# Editing a nanobody against an archaeal HEPN domain protein

A helical lysine stood out at this site, a positive charge beside a patch of phenylalanines and a short run of strand. The target was an archaeal HEPN domain-containing protein, possibly just one domain of it, and the binder was a nanobody. All structures and binding effects here were computational predictions, not measurements.

Target sequence: MNEYLLEAREELKRLEHIIYVSLKYSRTVDILINALNRLVSVFDLIIEAFLEQAKEQSRLDALPKSPALRATRVMELYPDDAELQKYMTFYGFLKMVLKLPQLKREEYRRHVTLIVELDHCTAEIDIDNLVNCERFAKDFFTYAWKTIVGLPEED

Starting nanobody: QVQLVESGGGLVQAGGSLRLSCAASGYISDLSAMGWFRQAPGKEREGVAAMGLDNGIALYADSVKGRFTISRDKGKNTVYLQMDSLKPEDTATYYCAASRGGIHFDDFDHWGQGTQVTVSS

This is the structural model for those sequences.
């Protein structure tokens, strides 16, 4: 069994707790950032799951040492996979916004917003965005499970 | 094979508001983002706002931040640009755009025909 997929499933449960429990009691930008970091962790683990499968298939000798190199290698191993491209593009965006200057808007309210300053533009992330991001991460997990483990006929 | 159809352009007084809409059709299942660009006479086309279709994360050019809002219709591939506090320098042809890559303005590679927005002083 691919241990990285099992860990990714547990990280998804922790992400769900942040979104549906922690944000219910405290609507702060720090908690939005915590959820985004958990999202990155989910993606990191799924990427490692793909690479572990490739290593078991002798398509890869060793795991790359950094998360960025691991994401690049996954795309090289699956060059025609448009769905995987979408997940990796989103992963890259997540990593970027977490490293850039951040501002906050409307803390403690329903519309709490993380504002991230990009070059010549800004990104806005709120609770509704995080709910959608969680759904997208679950879709990626399901895609990875199907690809690595195989289609469960009853799951 | 994606088709983007803009509407809502027109003439408006400075300080006024206007709402643009864009409907996407055709091969839309692999679109990752939709957004708005503009081009004034004698200037290069520039990004205005973008939204991730899967996540709803919005991106705004600094020149329109706080004045423009991008949104989408949840059941359809339609995005809107609410433009408030309009200035004469907002006068441009506004293009709907789509991306199969990312949300960054450099990732957009599909364009609509454009709709004219004119802000009189």
């Amino acid at each position: 069994m691919n241990e990285y997929l099992l860990e990714a499933r547990e990280e998804l449960k922790r992400l769900e707790h942040i979104i549906y429990v922690s944000l219910k009691y405290s609507r702060t930008v720090d908690i939005l950032i915590n959820a985004l970091n958990r999202l990155v962790s989910v993606f990191d683990l799924i990427i490692e799951a793909f690479l572990e499968q490739a290593k078991e298939q002798s398509r890869l000798d060793a795991l790359p040492k950094s998360p960025a190199l691991r994401a690049t290698r996954v795309m090289e191993l699956y060059p025609d996979d448009a769905e995987l491209q979408k997940y990796m593009t989103f992963y890259g965006f997540l990593k970027m916004v977490l490293k850039l200057p951040q501002l906050k808007r409307e803390e403690y309210r329903r519309h709490v917003t993380l504002i991230v300053e990009l070059d010549h533009c800004t990104a806005e992330i709120d609770i509704d965005n995080l709910v959608n991001c969680e759904r997208f991460a679950k879709d990626f997990f399901t895609y990875a499970w199907k690809t690595i483990v195989g289609l469960p006929e009853e799951d | 094979q994606v088709q983007l159809v803009e509407s809502g352009g027109g003439l408006v007084q400075a300080g006024g508001s206007l709402r643009l809409s864009c409907a996407a059709s055709g091969y839309i299942s692999d679109l990752s983002a939709m957004g708005w660009f503009r081009q004034a006479p004698g200037k290069e086309r520039e990004g205005v706002a973008a939204m991730g279709l899967d996540n709803g994360i919005a991106l705004y050019a600094d020149s329109v931040k706080g004045r423009f809002t991008i949104s989408r219709d949840k059941g359809k591939n339609t995005v809107y640009l609410q433009m408030d506090s309009l200035k004469p320098e907002d006068t441009a042809t506004y293009y709907c755009a789509a991306s199969r890559g990312g949300i960054h303005f450099d990732d957009f590679d599909h364009w609509g025909q454009g709709t004219q927005v004119t802000v009189s002083s």

Numbering runs sequentially along each chain, not by an antibody scheme. At the start, the binder's CDR2 reached that lysine, K86, and the target's F90, F93 and F136. Binder residues A58, Y60 and D62 made backbone hydrogen bonds with target E124, T122 and H120, while CDR3 met F93 and C121.

## Candidate 1

The edit was F to Y at position 105, in CDR3, where the ring had rested on target C121. Its predicted effect was much weaker binding. No reliable pose emerged, so I can only infer that the added hydroxyl found too little room or no polar partner.

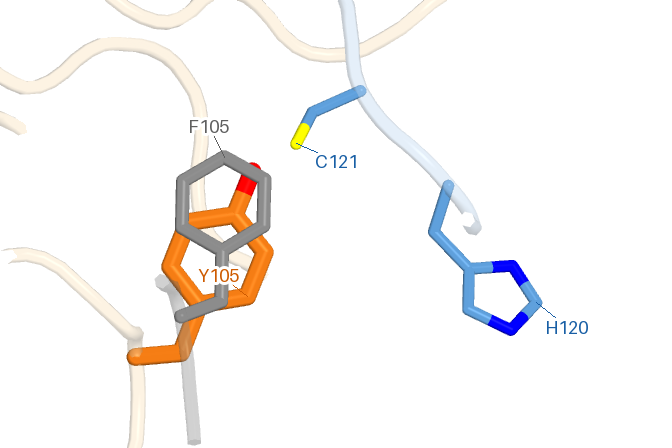
F to Y at position 105 near target H120 and C121, with the old side chain gray, the new one orange and target residues blue. In every panel, a dashed line is a polar contact in that particular model; the text follows the consensus of the predictions, so the two can differ.

## Candidate 2

This candidate changed L to E at position 31, a CDR1 residue that only grazed target K86. That left a far weaker predicted binder, with no dependable placement. So faint a contact does not explain the loss, though the leucine may have supported its own loop.

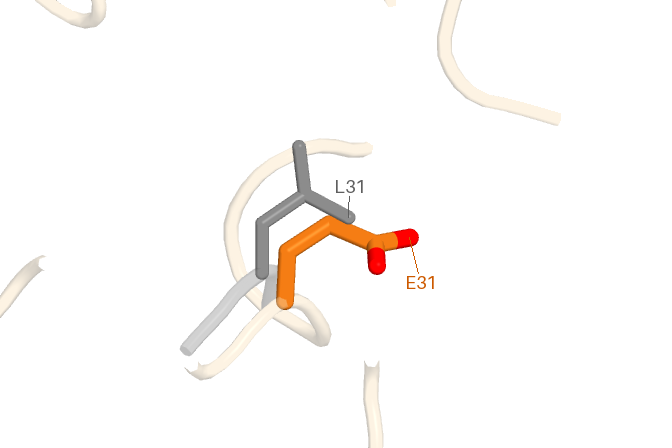
L to E at position 31, with no target residue close enough to draw.

## Candidate 3

The edits were S to N at position 29, A to K at position 58 and G to K at position 102. S29 had no lasting contact, A58 bonded to target E124 through its backbone, and G102 brushed T89. The mutant was expected to bind less avidly than the current lead.

N29 stayed detached, K58 kept the backbone bond without forming a salt bridge, and K102 leaned on T89. Binder I57 and L59 lost target N129 and L118, respectively, suggesting a small shift that I could not pin on one edit.

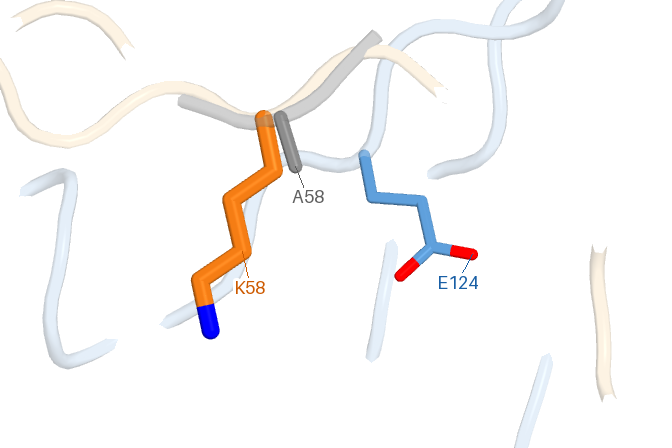
A to K at position 58, beside target E124.

## Candidate 4

CDR2 received D to I at position 54, I to S at position 57 and L to F at position 59. D54 had formed a salt bridge with target K86 and touched F136. I57 had nestled among F93, I125, N129 and C133, and L59 against L118, C121 and A123.

The predicted interaction was greatly weakened, and no credible complex formed. Losing a charge pair, shrinking a hydrophobic anchor and crowding the strand could each have contributed.

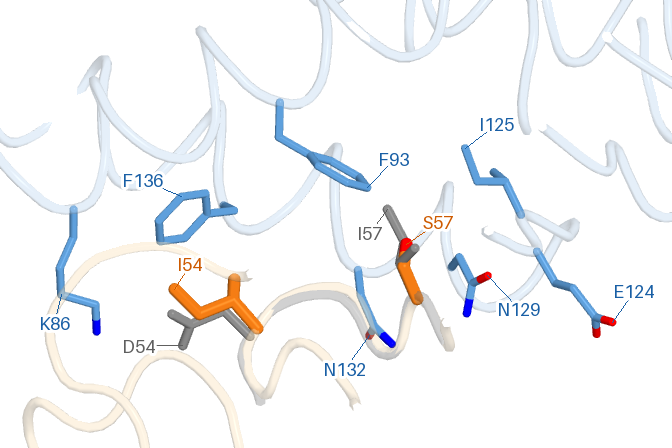
D to I at position 54 and I to S at position 57, overlaid on the earlier pose near target K86, F93, I125 and F136.

## Candidate 5

Here the edits were D to V at position 54, A to H at position 58 and F to W at position 105. The old residues had engaged target K86 and F136, the E124 backbone, and C121, respectively. Together the edits rendered the modelled binder far less sticky. Its pose was uncertain, but the missing acid and the larger ring at 105 were both plausible causes.

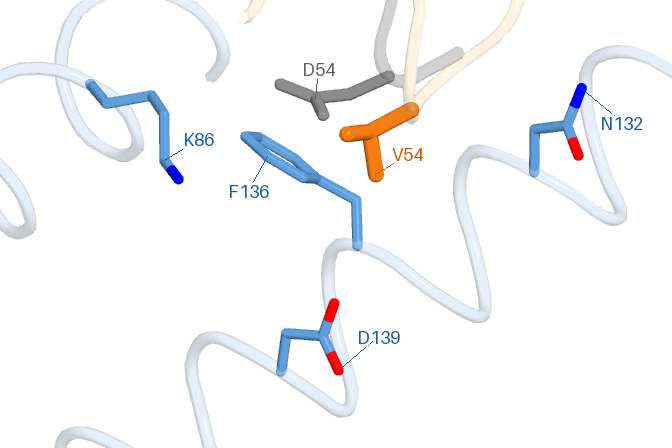
D to V at position 54, near target K86, N132, F136 and D139.

## Candidate 6

This one paired D to S at position 30, which had no regular target contact, with A to V at position 58, the backbone partner of target E124. In predicted binding, it was superior to the current lead and replaced it.

S30 made no consistent contact either. V58 kept the backbone bond and added packing against E124, although binder G56 lost its hydrogen bond to N129. Valine suits strand geometry, which may have helped, but neither edit was tested alone.

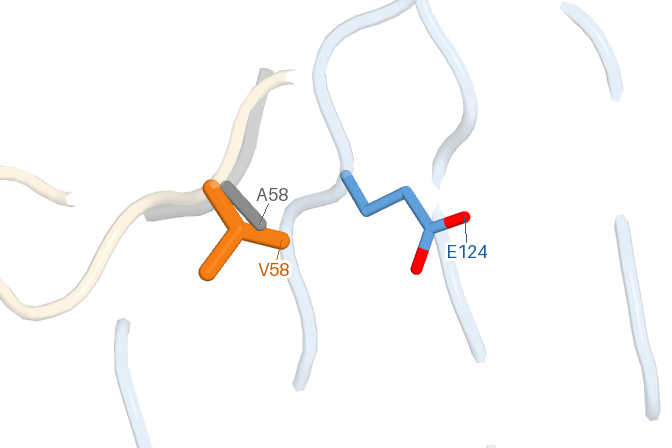
A to V at position 58, against target E124.

## Candidate 7

The edits were S to I at position 29, which now skimmed target K86, and N to I at position 55, which lay against F90. The predicted effect was a steep drop in binding.

I29 still only skimmed K86. I55 touched F90, C133 and F136 and made a backbone hydrogen bond to N132. Binder G56 regained N129, while I57 lost C133. These mostly richer contacts did not account for the result.

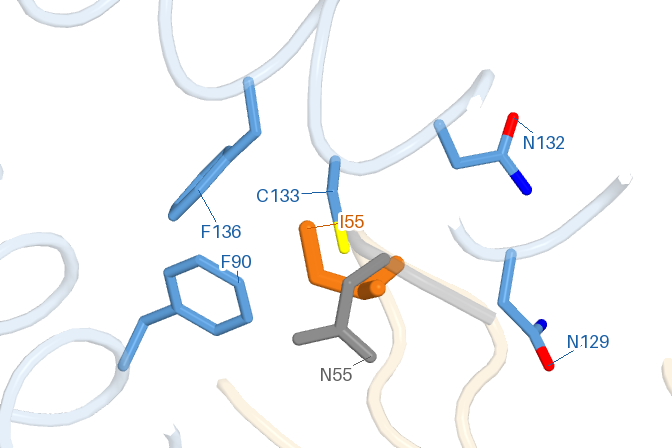
N to I at position 55, among target F90, N129, N132, C133 and F136.

## Candidate 8

The sole edit was L to R at position 59, which sat against target A123 in the current lead. It left a much poorer predicted binder with no trustworthy pose. A long, charged side chain probably fitted badly on this largely nonpolar surface.

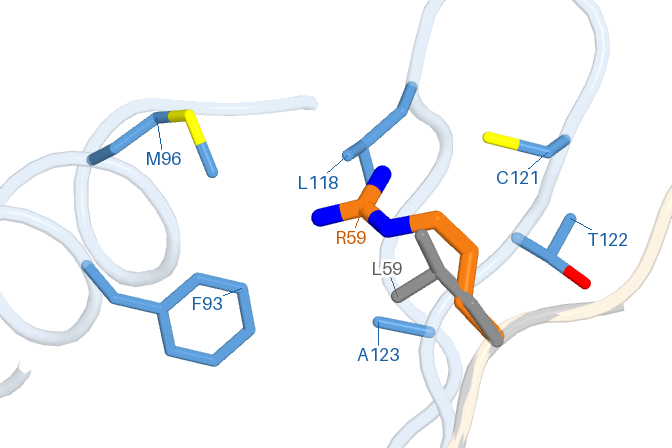
L to R at position 59, overlaid on the earlier pose near target F93, M96, L118, C121 and A123.

## Candidate 9

This candidate combined S to Q at position 32, G to H at position 56 and V to Y at position 58. S32 had been just within reach of target K86, and G56 of N129 and N132, while V58 held E124. The mutant was expected to bind far less avidly than the current lead, and it could not be placed convincingly. Every residue grew, so crowding was a reasonable guess.

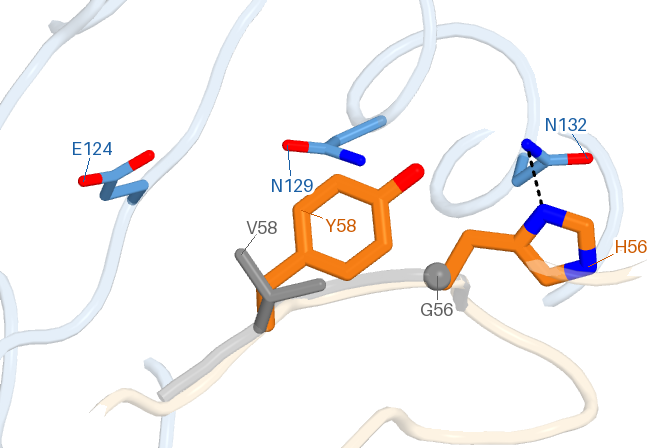
V to Y at position 58 and G to H at position 56, near target E124, N129 and N132.

## Candidate 10

The edits were D to Y at position 54, the partner of target K86 and F136, and G to L at position 56, at the fringe of N129 and N132. The computed interaction was sharply weakened.

Y54 touched both old partners but could not form the salt bridge. L56 met N132 and bonded to N129 through its backbone. The extra contact apparently could not offset the lost charge pair, or the leucine strained a turn that preferred glycine.

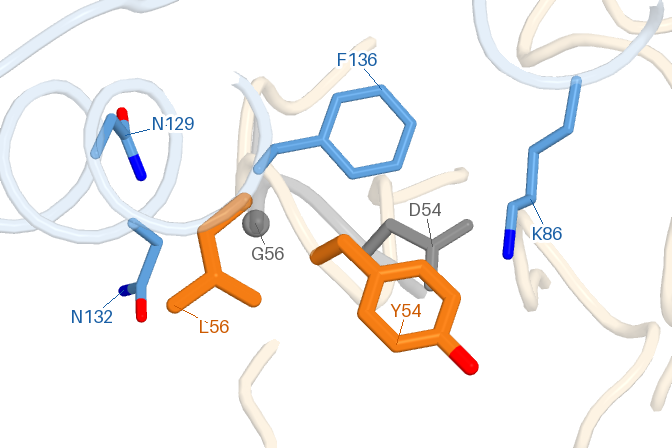
D to Y at position 54 and G to L at position 56, near target K86, N129, N132 and F136.

## Candidate 11

The edit was N to Q at position 55, where asparagine had contacted target F90. It rendered the modelled binder stickier, and this became the current lead.

Q55 kept F90, reached C133 and made backbone hydrogen bonds to N129 and N132. Binder G56 recovered its bond to N129, while I57 gave up C133. The extra methylene probably let a polar side chain settle better along the helix. I55 had made similar contacts in a much poorer design, so polarity or shape may have mattered, though that candidate also changed position 29.

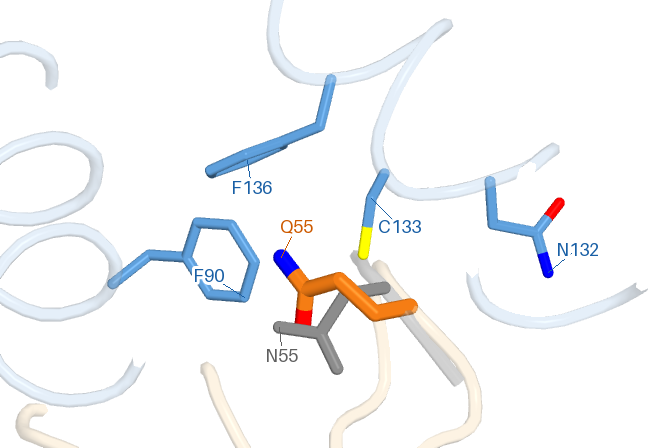
N to Q at position 55, among target F90, N132, C133 and F136.

## Candidate 12

CDR3 received G to R at position 101, I to Y at position 103 and H to L at position 104. G101 had lightly brushed target T89, I103 had rested on F93, and H104 had scarcely reached L118. The trio was predicted to bind better than the current lead and was carried forward.

R101 remained marginal, but Y103 spread across T89, F90 and F93, and L104 covered F93 and M96. Binder S29 also gained a backbone hydrogen bond to K86. Fuller burial of the hydrophobic helix face was the likely benefit, without any one edit earning the credit.

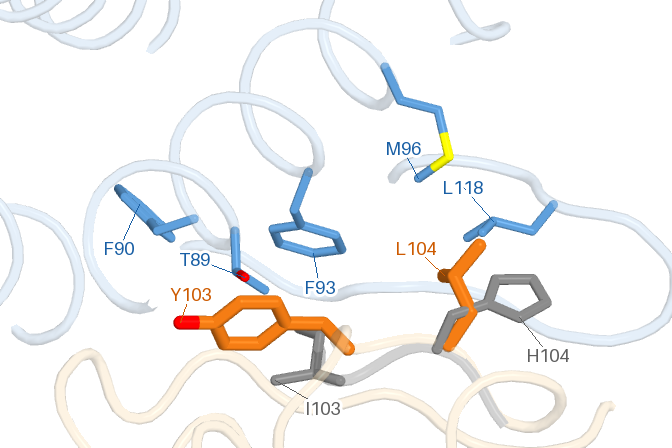
I to Y at position 103 and H to L at position 104, near target T89, F90, F93, M96 and L118.

## Candidate 13

The edit was S to A at position 30, then in glancing contact with target K86. Predicted binding was neither stronger nor weaker, and the current lead stayed. A30 made the same faint contact, suggesting the hydroxyl contributed little.

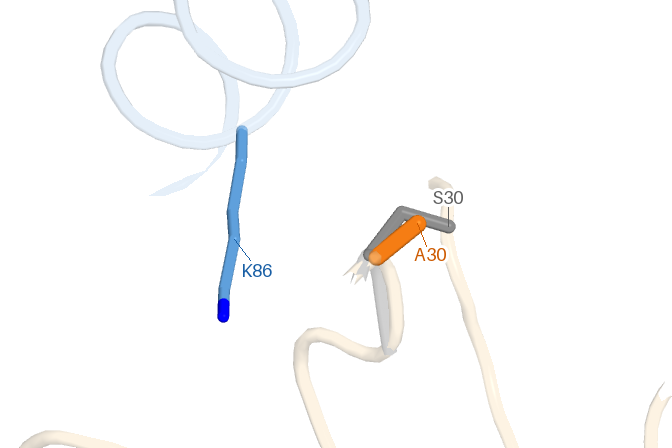
S to A at position 30, near target K86.

## Candidate 14

This candidate carried D to I at position 54 and I to Y at position 57. D54 had engaged target K86 and F136, and I57 had touched F93, I125 and N129. The pair left a weaker predicted binder.

I54 kept only F136, Y57 kept only F93, and binder S29 lost its bond to K86. Releasing the lysine and replacing a compact side chain with a flat ring may both have cost something.

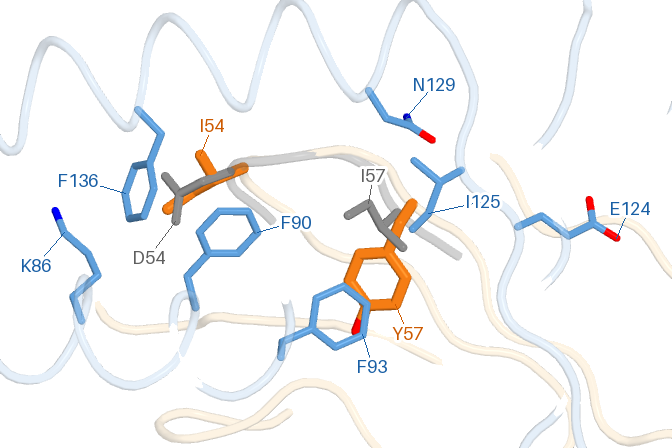
I to Y at position 57 and D to I at position 54, near target K86, F93, I125, N129 and F136.

## Candidate 15

The edits were D to E at position 54, Q to G at position 55 and Y to I at position 103. D54 had held target K86 and F136, Q55 had met F90, N129, N132 and C133, and Y103 had covered T89, F90 and F93. The mutant was expected to bind much less avidly than the current lead.

E54 preserved both contacts but approached the like-charged target D139. G55 made only a backbone bond with C133, and I103 touched only F93. Elsewhere, binder L59 gained L118 and R101 gained a backbone bond to T89, while I57 lost N129. Charge repulsion and the uncovering of F90 were both plausible costs.

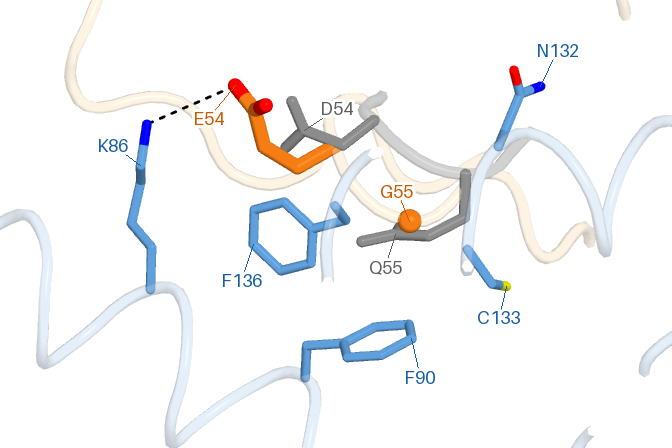
Q to G at position 55 and D to E at position 54, near target K86, F90, N132, C133 and F136.

## What this target wanted

The best design was candidate 12, with a confidently modelled interface and far better predicted binding than the start. It carried S30, Q55, V58, R101, Y103 and L104.

Final nanobody: QVQLVESGGGLVQAGGSLRLSCAASGYISSLSAMGWFRQAPGKEREGVAAMGLDQGIVLYADSVKGRFTISRDKGKNTVYLQMDSLKPEDTATYYCAASRRGYLFDDFDHWGQGTQVTVSS

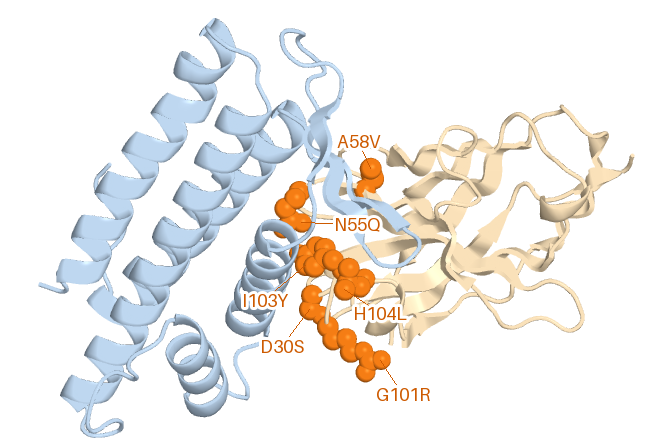
The final complex, with the target pale blue, the binder pale orange and the side chains that differ from the start as orange spheres.

The predictions favored a short acid at binder position 54 to pair with target K86, although D54 was never changed alone. They favored glutamine at 55 against the F90 and C133 patch, glycine at 56, and compact hydrophobic residues at 57 and 59. Along the target's strand and adjoining loop, binder V58, Y60 and D62 supplied backbone hydrogen bonds. In CDR3, the predictions favored an aromatic at 103 together with leucine at 104 to cover target F93 and its neighbors, plus phenylalanine at 105 on C121.

The clearest things to avoid, each tested alone, were glutamate at 31, arginine at 59 and tyrosine at 105. Replacing D54 or adding bulk at 56 or a ring at 58 also looked unfavorable, but only in combinations. Extra contacts alone did not guarantee better predicted binding.